Mutations in a nanobody directed against an antibiotic biosynthesis monooxygenase

The target was the antibiotic biosynthesis monooxygenase of Lichenicoccus roseus, with the sequence: MLEVAVEHKAEFLEMCRLDSVGSTTSEPGCRQFDLLTSDEAPDEVVLFEVYDDKSAFDHHLTTPHYKTFAAAVERLGVKERRVRFLNRHNL

The starting nanobody, numbered sequentially along its chain, was: QVQLQESGGGLVQAGGSLRLSCAASGSDFRFNTMGWYRQAPGKQRELVAVILDKLIIYADSVKGRFTISRDNAKNTVYLQMDSLRPEDTAVYYCNALDFDEPIKEYWGQGTQVTVSS

Structure prediction before any mutation:
Amino acid sequence: MLEVAVEHKAEFLEMCRLDSVGSTTSEPGCRQFDLLTSDEAPDEVVLFEVYDDKSAFDHHLTTPHYKTFAAAVERLGVKERRVRFLNRHNL
Amino acid sequence: QVQLQESGGGLVQAGGSLRLSCAASGSDFRFNTMGWYRQAPGKQRELVAVILDKLIIYADSVKGRFTISRDNAKNTVYLQMDSLRPEDTAVYYCNALDFDEPIKEYWGQGTQVTVSS
């Protein structure tokens, strides 16, 4: 769960989309990468990401599209409010 | 280090076209992210387009009218702007990410694009 100032939200969502497209098209271990927002919390962006295993996630952190996203997080002052690693029990 | 040289701005009538160029030097840009931002008077700087290898994103306001491309042999990124509108009037900035450790972000000085009705 990420928090971004509303005036930067449009740019941040586009940078999230670059990371999402890069992950789903060039990382065999990335199964899903969703960008989610809430009308109830307009400053929040949720990234829902599915990887085959931890090794696939660790590889994602080395990719150019992740690094591009990470630079945007720094420049836009985006805050990571909560990160949870979950096990999926359905396909 | 990345140094950015922008060119191609100017005055154009609505419906016209311009091509912006940004030459980058000081690192291998085959793997670096480059992009274009713009700032109109009284507004915040906004994203126009980003290119990373084959990955391209556009702001919704320019989709279908603007095309970003890159010539890796020349370390140059381009922005082809077609069907220009008066609301596209802004200073356009080139942006580049250097993936050397630590990751560094570089900006050009900007080029003025003015679209008259």

All structures and changes in binding described here were predicted computationally, and none was measured experimentally.

The first variant carried F31V in CDR1, and its modelled interface was essentially unchanged from that of the starting design, which remained the template. The phenylalanine had only grazed the target's P64, and the valine made no consistent contact, so the aromatic ring appeared to contribute little.

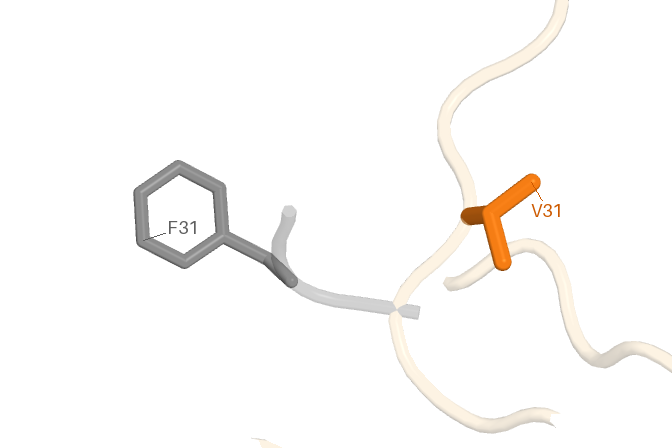
F31V, with the old binder laid onto the new pose, the old side chain gray and the new one orange; target residues, blue in the close-ups, are too distant to be drawn here. Only one of the repeated predictions is pictured each time, with dashes for its possible hydrogen bonds; a bond that most other predictions lack is treated as absent in the text.

With E105W in CDR3, the modelled interface improved. The glutamate had formed a salt bridge with the target's R75. Tryptophan gave this up but lay against A71, A72 and R75 and hydrogen-bonded to the backbone of A71. Small alanine side chains leave room for a broad ring on a helix surface, and covering this patch was probably worth more than an exposed charge pair. This variant became the template.

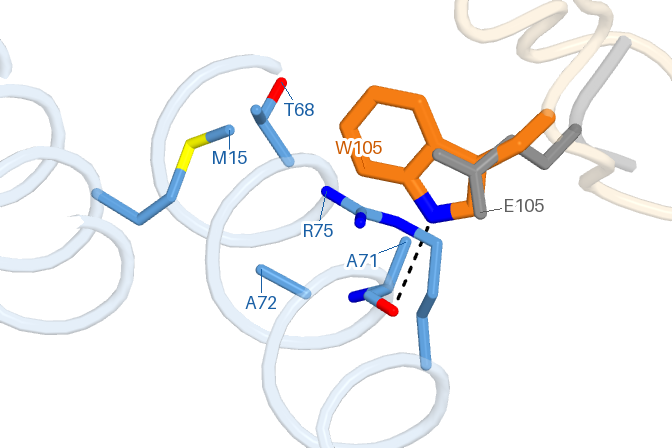
E105W beside the target's M15, T68, A71, A72 and R75.

L52M, in CDR2, caused the modelled interface to deteriorate and was discarded. Leucine had touched the target's L18, P64 and H65, whereas methionine reached only P64 and H65, and the binder's nearby L55 lost contact with the target's G22. In this setting, the flexible, unbranched side chain seemed to fill the space less well.

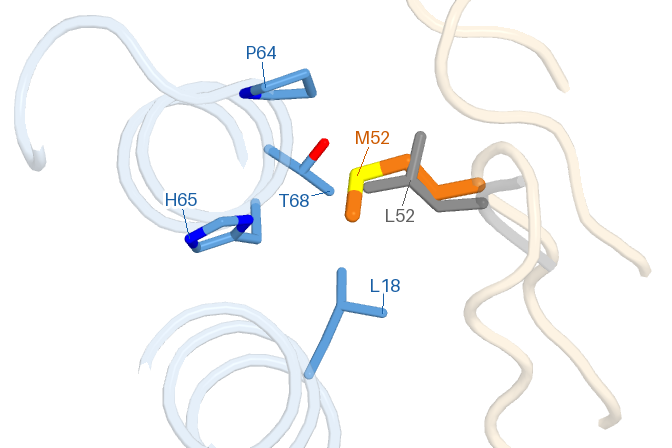
L52M with the target's L18, P64, H65 and T68.

The CDR2 mutation I57V made no appreciable difference to the modelled interface, and the template was kept. The shorter valine held on to the target's L18 but lost the isoleucine's contacts with E14 and R17, while the binder's L55 gained one with H65. The lost contacts were apparently either minor or compensated.

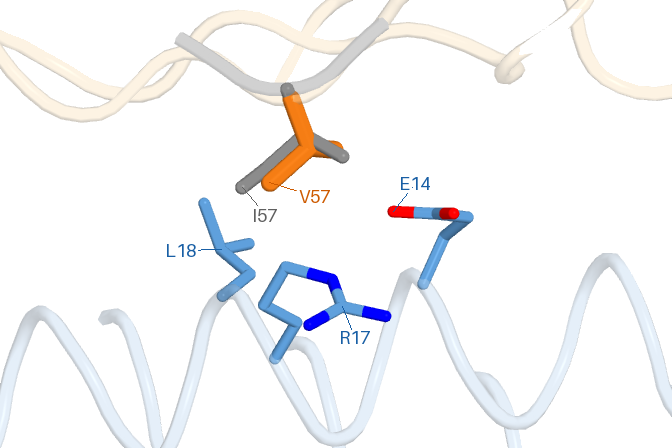
I57V near the target's E14, R17 and L18.

When I57F in CDR2 was combined with D98E, P102S and W105E in CDR3, the modelled interface deteriorated sharply. Glutamate at 105 recovered the salt bridge to the target's R75 but left A71 and A72 uncovered, and the binder's framework residue Y37 lost its hydrogen bonds to E11 and R75. F57 met the target's R17 and L18 but not E14, while positions 98 and 102 had no stable contact before or after. Removal of the tryptophan plausibly contributed, although its share could not be isolated. The template stayed as it was.

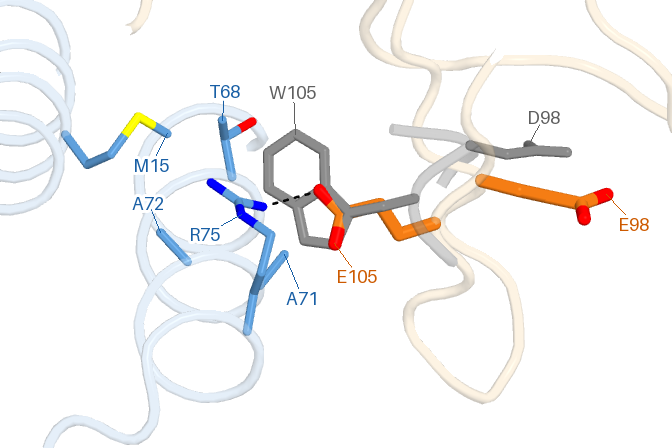
W105E and D98E, shown with the target's M15, T68, A71, A72 and R75.

A variant bearing F31L, I56T, I57V and W105E gave a poorer modelled interface and was also set aside. Positions 31 and 56 did not engage the target in either form, and V57 lost contact with its R17. E105 again exchanged the tryptophan's broad coverage for a salt bridge to R75, and the binder's L55 came away from the target's L18 and V21. Since I57V alone had been neutral, W105E was the likeliest cause.

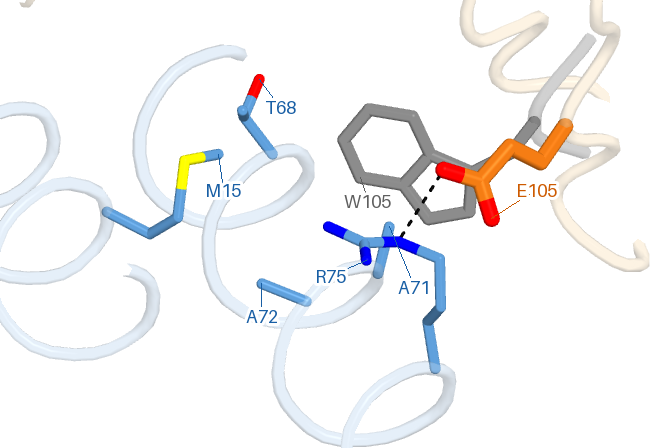
W105E against the target's M15, T68, A71, A72 and R75.

After the single CDR2 mutation L55A, the modelled interface deteriorated, so leucine was retained. It had rested on the target's L18, V21 and G22, while alanine merely brushed L18 and V21. A methyl group was presumably too small to cover this nonpolar stretch of helix, where glycine lets a larger side chain approach closely.

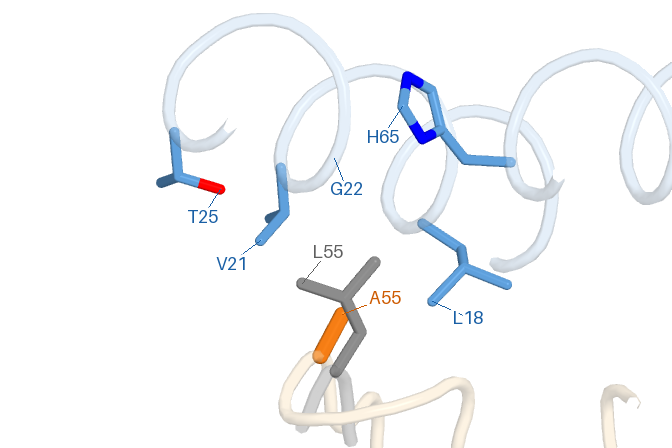
L55A with the target's L18, V21, G22, T25 and H65.

Together, R30E, K54E, I57Y and W105Q produced a large deterioration in the modelled interface, and none was adopted. Q105 preserved the hydrogen bond to the backbone of the target's A71 and added one to R75, but lost A72, suggesting that polar bonds could not replace the ring's surface. Y57 gained a hydrogen bond to the target's E14, E54 only skimmed S26, P64 and H65, and position 30 stayed out of contact. The binder's T33 also lost its packing against T68. No single mutation could be held responsible.

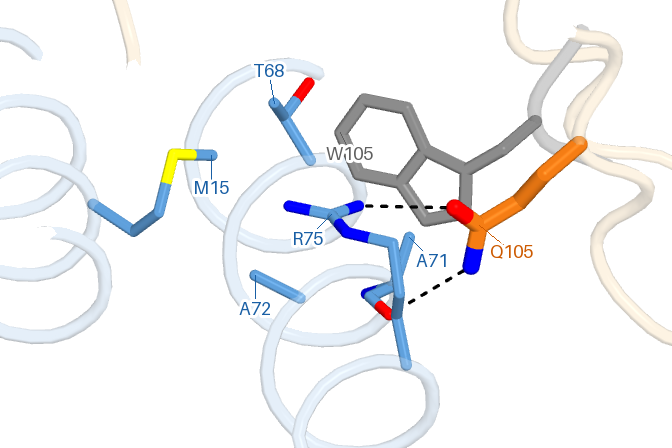
W105Q beside the target's M15, T68, A71, A72 and R75.

W105Y exchanged one aromatic residue for another, and the modelled interface deteriorated. Tyrosine still lay against the target's A71 and R75, but it no longer packed against A72, and its hydrogen bond went to the backbone of A72 instead of A71. The patch seemed to favor the size and geometry of the fused indole ring, and the template kept W105.

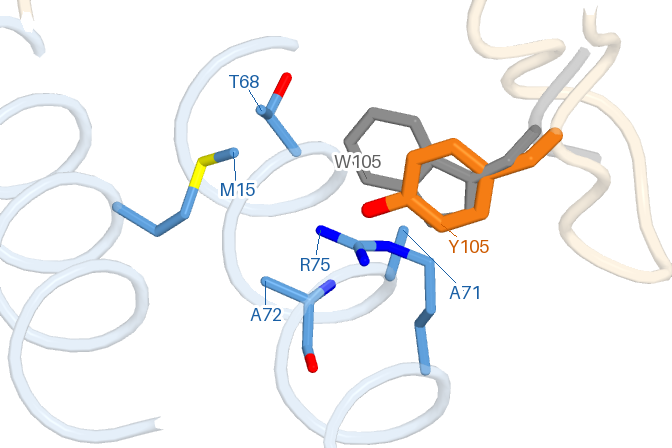
W105Y with the target's M15, T68, A71, A72 and R75.

The combination of N32E in CDR1 with L52M, K54D and I57Y in CDR2 improved the modelled interface. Positions 32 and 54, previously without stable contacts, both joined in. E32 touched the target's P64 and formed a salt bridge with K67, while D54 lay against P64 and H65 and hydrogen-bonded to the histidine. M52 kept the leucine's partners and added T68, and Y57 hydrogen-bonded to the target's E14 while resting on R17 and L18.

The two acidic side chains plausibly complemented the lysine and histidine on this helix, but the gain could be assigned only to the set. L52M had been unfavorable alone, and I57Y had appeared in a much poorer variant, so context evidently mattered. All four mutations entered the template.

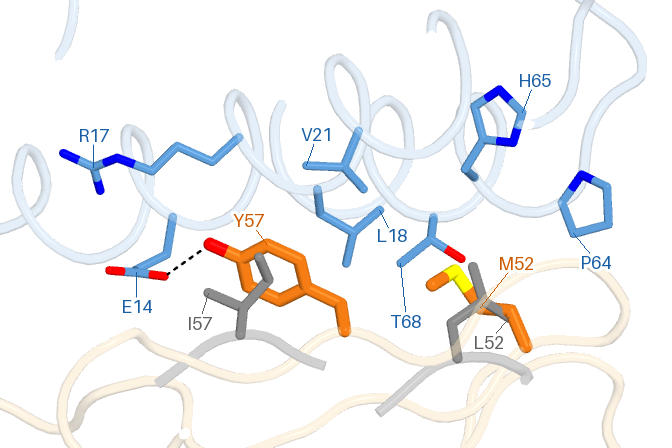
L52M and I57Y among the target's E14, R17, L18, V21, P64, H65 and T68.

With the reversions E32N, D54K and W105E, accompanied by D98E, the modelled interface deteriorated relative to the new template, which was retained. N32 and K54 made no stable contacts, so the salt bridge to the target's K67 and the hydrogen bond to H65 disappeared. E105 paired with R75 but left A71 and A72, and position 98 remained uninvolved. The result was consistent with useful roles for E32, D54 and W105, without separating them.

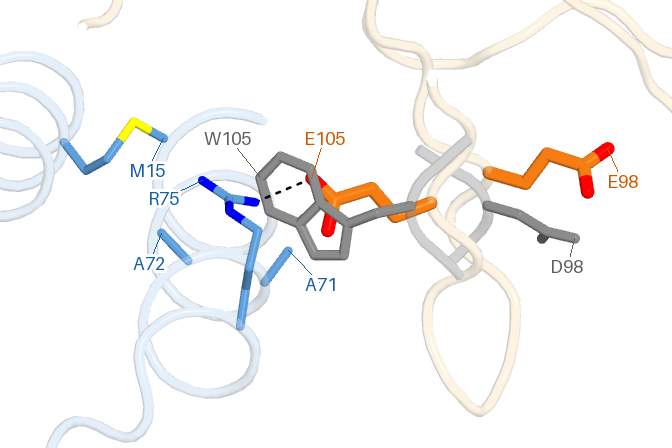
W105E and D98E near the target's M15, A71, A72 and R75.

The next variant contained E32D, D54E, L55T and Y57R, and its modelled interface deteriorated markedly. The shorter D32 still touched the target's P64 but no longer paired with K67, and the longer E54 lost its hold on P64 and H65. Both exchanges conserved charge, which suggested that side-chain length mattered. T55 contacted the target's L18 and V21 but not G22. R57 formed a salt bridge with E14, yet also brought its positive charge close to R17, a possible source of repulsion. These mutations were not carried forward.

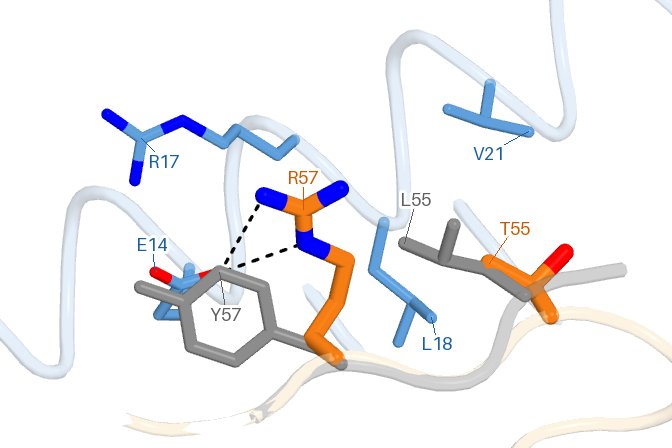
Y57R and L55T with the target's E14, R17, L18 and V21, the old binder laid onto the new pose.

Introducing L55T and Y57L in CDR2 along with F99I and I103V in CDR3 led to a steep deterioration of the modelled interface. L57 touched the target's E14, R17 and L18 but had no hydroxyl for the hydrogen bond to E14. I99 kept K67 and lost T68, V103 stayed on A71, and T55 still reached L18 and G22 as well as V21. The salt bridge from the binder's E32 to K67 also broke. Every new side chain was smaller, so a cumulative loss of buried surface may have been responsible. The template was left in place.

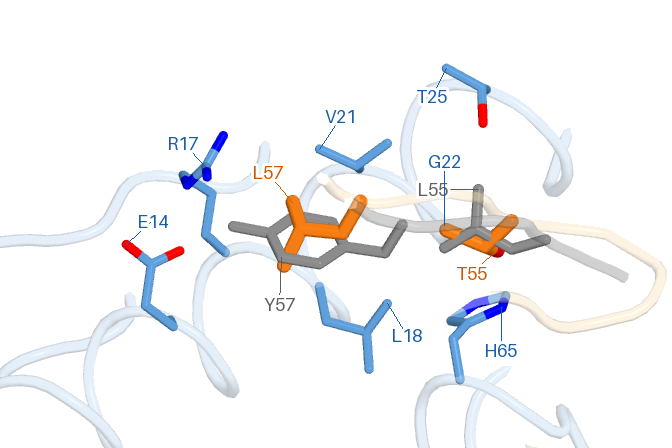
L55T and Y57L with the target's E14, R17, L18, V21, G22, T25 and H65.

L55I altered only the branching of a side chain, and the modelled interface deteriorated. Leucine had contacted the target's L18 and G22, whereas isoleucine left L18 and sat against G22, S26 and H65. The binder's E32 lost its salt bridge to K67, and D54 its contact with P64. Taken with L55A, this implied that the site was sensitive to shape as well as size, and L55 was kept.

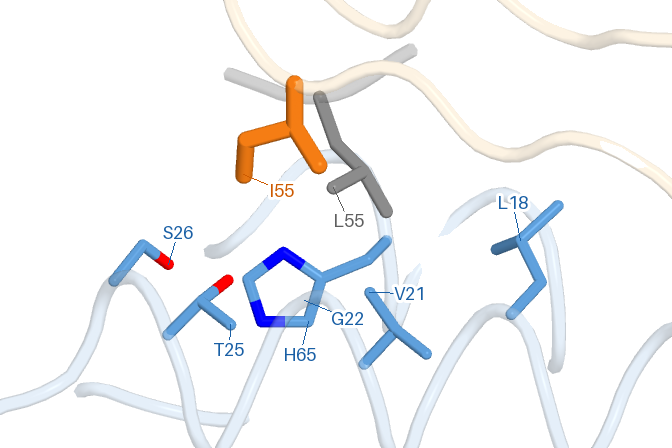
L55I beside the target's L18, V21, G22, T25, S26 and H65.

For T33Q in CDR1, the modelled interface again deteriorated. Threonine had both packed against and hydrogen-bonded to the target's T68, which glutamine scarcely touched, and the salt bridge between the binder's E32 and the target's K67 was lost too. The short threonine, which stayed in the template, probably placed its hydroxyl at a distance that the longer amide could not match.

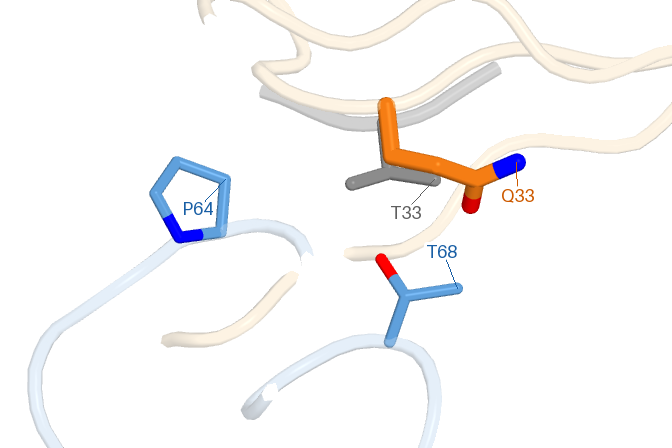
T33Q with the target's P64 and T68.

A variant with E32V, L97T, F99Q and W105Q showed a severe deterioration in the modelled interface and was dropped. V32 touched the target's P64 but had no charge to pair with K67. In CDR3, T97 lost T68 and only grazed A71, Q99 gave up the phenylalanine's contacts with K67 and T68, and Q105 lost A72 despite hydrogen-bonding to A71 and R75. Making this loop more polar probably removed much of its nonpolar cover over the target helix, although the individual effects were unresolved.

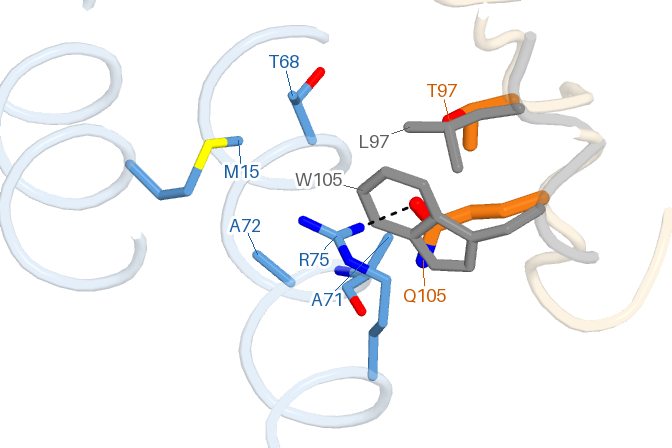
W105Q and L97T near the target's M15, T68, A71, A72 and R75.

With A59V, at the end of CDR2, the modelled interface improved. Alanine had hardly reached the target's E14, whereas valine packed against it, and the binder's framework residue L47 ceased to do so. Glutamate has a nonpolar stem beneath its charged tip, and the added methyl groups may have fitted against it more snugly. This variant became the template.

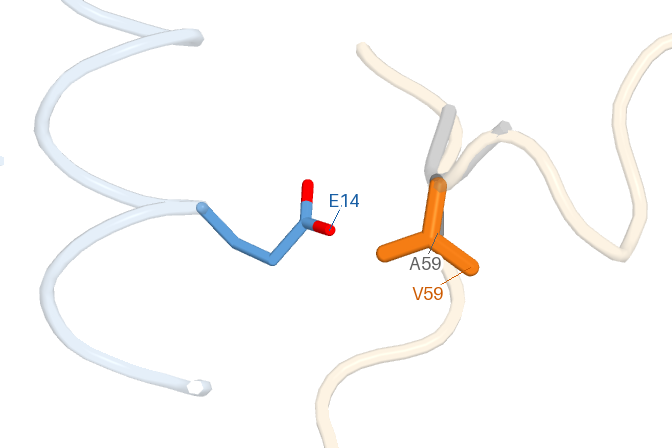
A59V beside the target's E14.

When E32D, T33N, V50E and F99Y were made together, the modelled interface deteriorated greatly, and no reliable binding pose was obtained. The new contacts therefore could not be interpreted. In the template, which was retained, E32 had paired with the target's K67, T33 had hydrogen-bonded to T68, F99 had covered K67 and T68, and V50 in CDR2 had rested on L18. Placing a charge against that leucine could have been costly, but this remained conjecture.

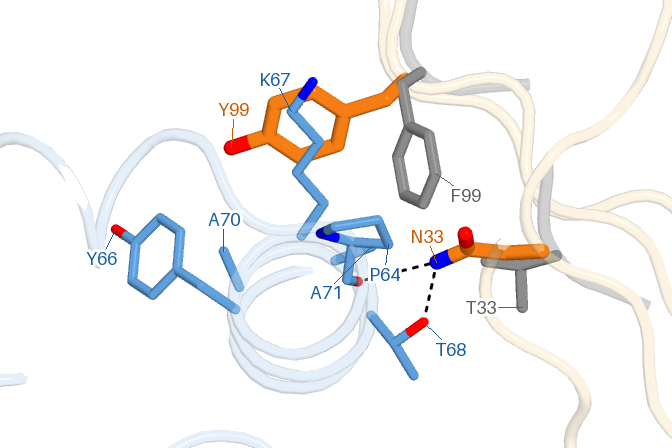
F99Y and T33N in an uncertain pose, with the target's P64, Y66, K67, T68, A70 and A71.

The CDR3 mutation I103T left the modelled interface about the same, and the template was not replaced. Threonine touched the target's A71 as isoleucine had, although the binder's L97 lost its own contact with that residue. Position 103 thus appeared to tolerate a smaller, more polar branched side chain.

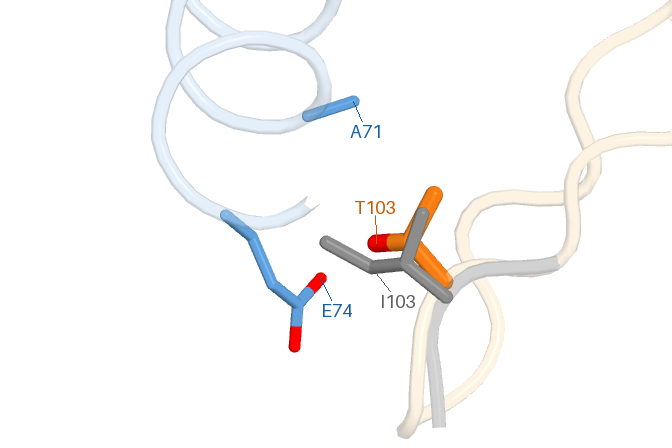
I103T with the target's A71 and E74.

The best design overall carried N32E, L52M, K54D, I57Y, A59V and E105W. Its modelled interface was greatly improved over the start and was predicted with confidence. Its sequence was: QVQLQESGGGLVQAGGSLRLSCAASGSDFRFETMGWYRQAPGKQRELVAVIMDDLIYYVDSVKGRFTISRDNAKNTVYLQMDSLRPEDTAVYYCNALDFDEPIKWYWGQGTQVTVSS

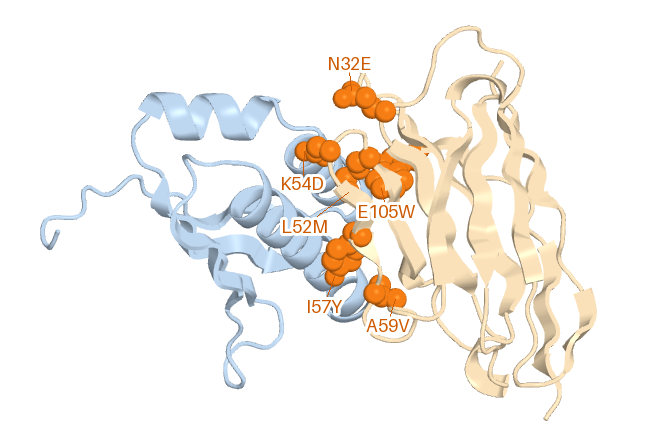
The whole final complex, with the target pale blue, the binder pale orange and the side chains that differ from the start as orange spheres.

Overall, the predictions favored close nonpolar packing on the target's helices, supported by well-placed polar bonds. The clearest preferences in the binder came from single mutations: tryptophan at 105 over the target's A71, A72 and R75, leucine at 55 against L18 and G22, threonine at 33 bonded to T68, and valine at 59 against E14. Glutamate at 32 facing K67, aspartate at 54 facing H65, methionine at 52 between L18 and the P64–T68 stretch, and tyrosine at 57 bonded to E14 were favored as a group. The binder's hydrophobic V50, L97 and F99 and the framework hydrogen bonds from Y37 to the target's E11 and R75 also carried the interface, although none was tested alone. Positions 31 and 103 tolerated smaller side chains, as did 57 while it held isoleucine.

The predictions argued against trading the tryptophan for a salt bridge or a smaller ring, shortening or rebranching L55, and lengthening T33. Less directly, they disfavored altering the length of the acidic side chains at 32 and 54, placing a positive charge beside the target's R17, and making the hydrophobic core of the CDR3 contact polar.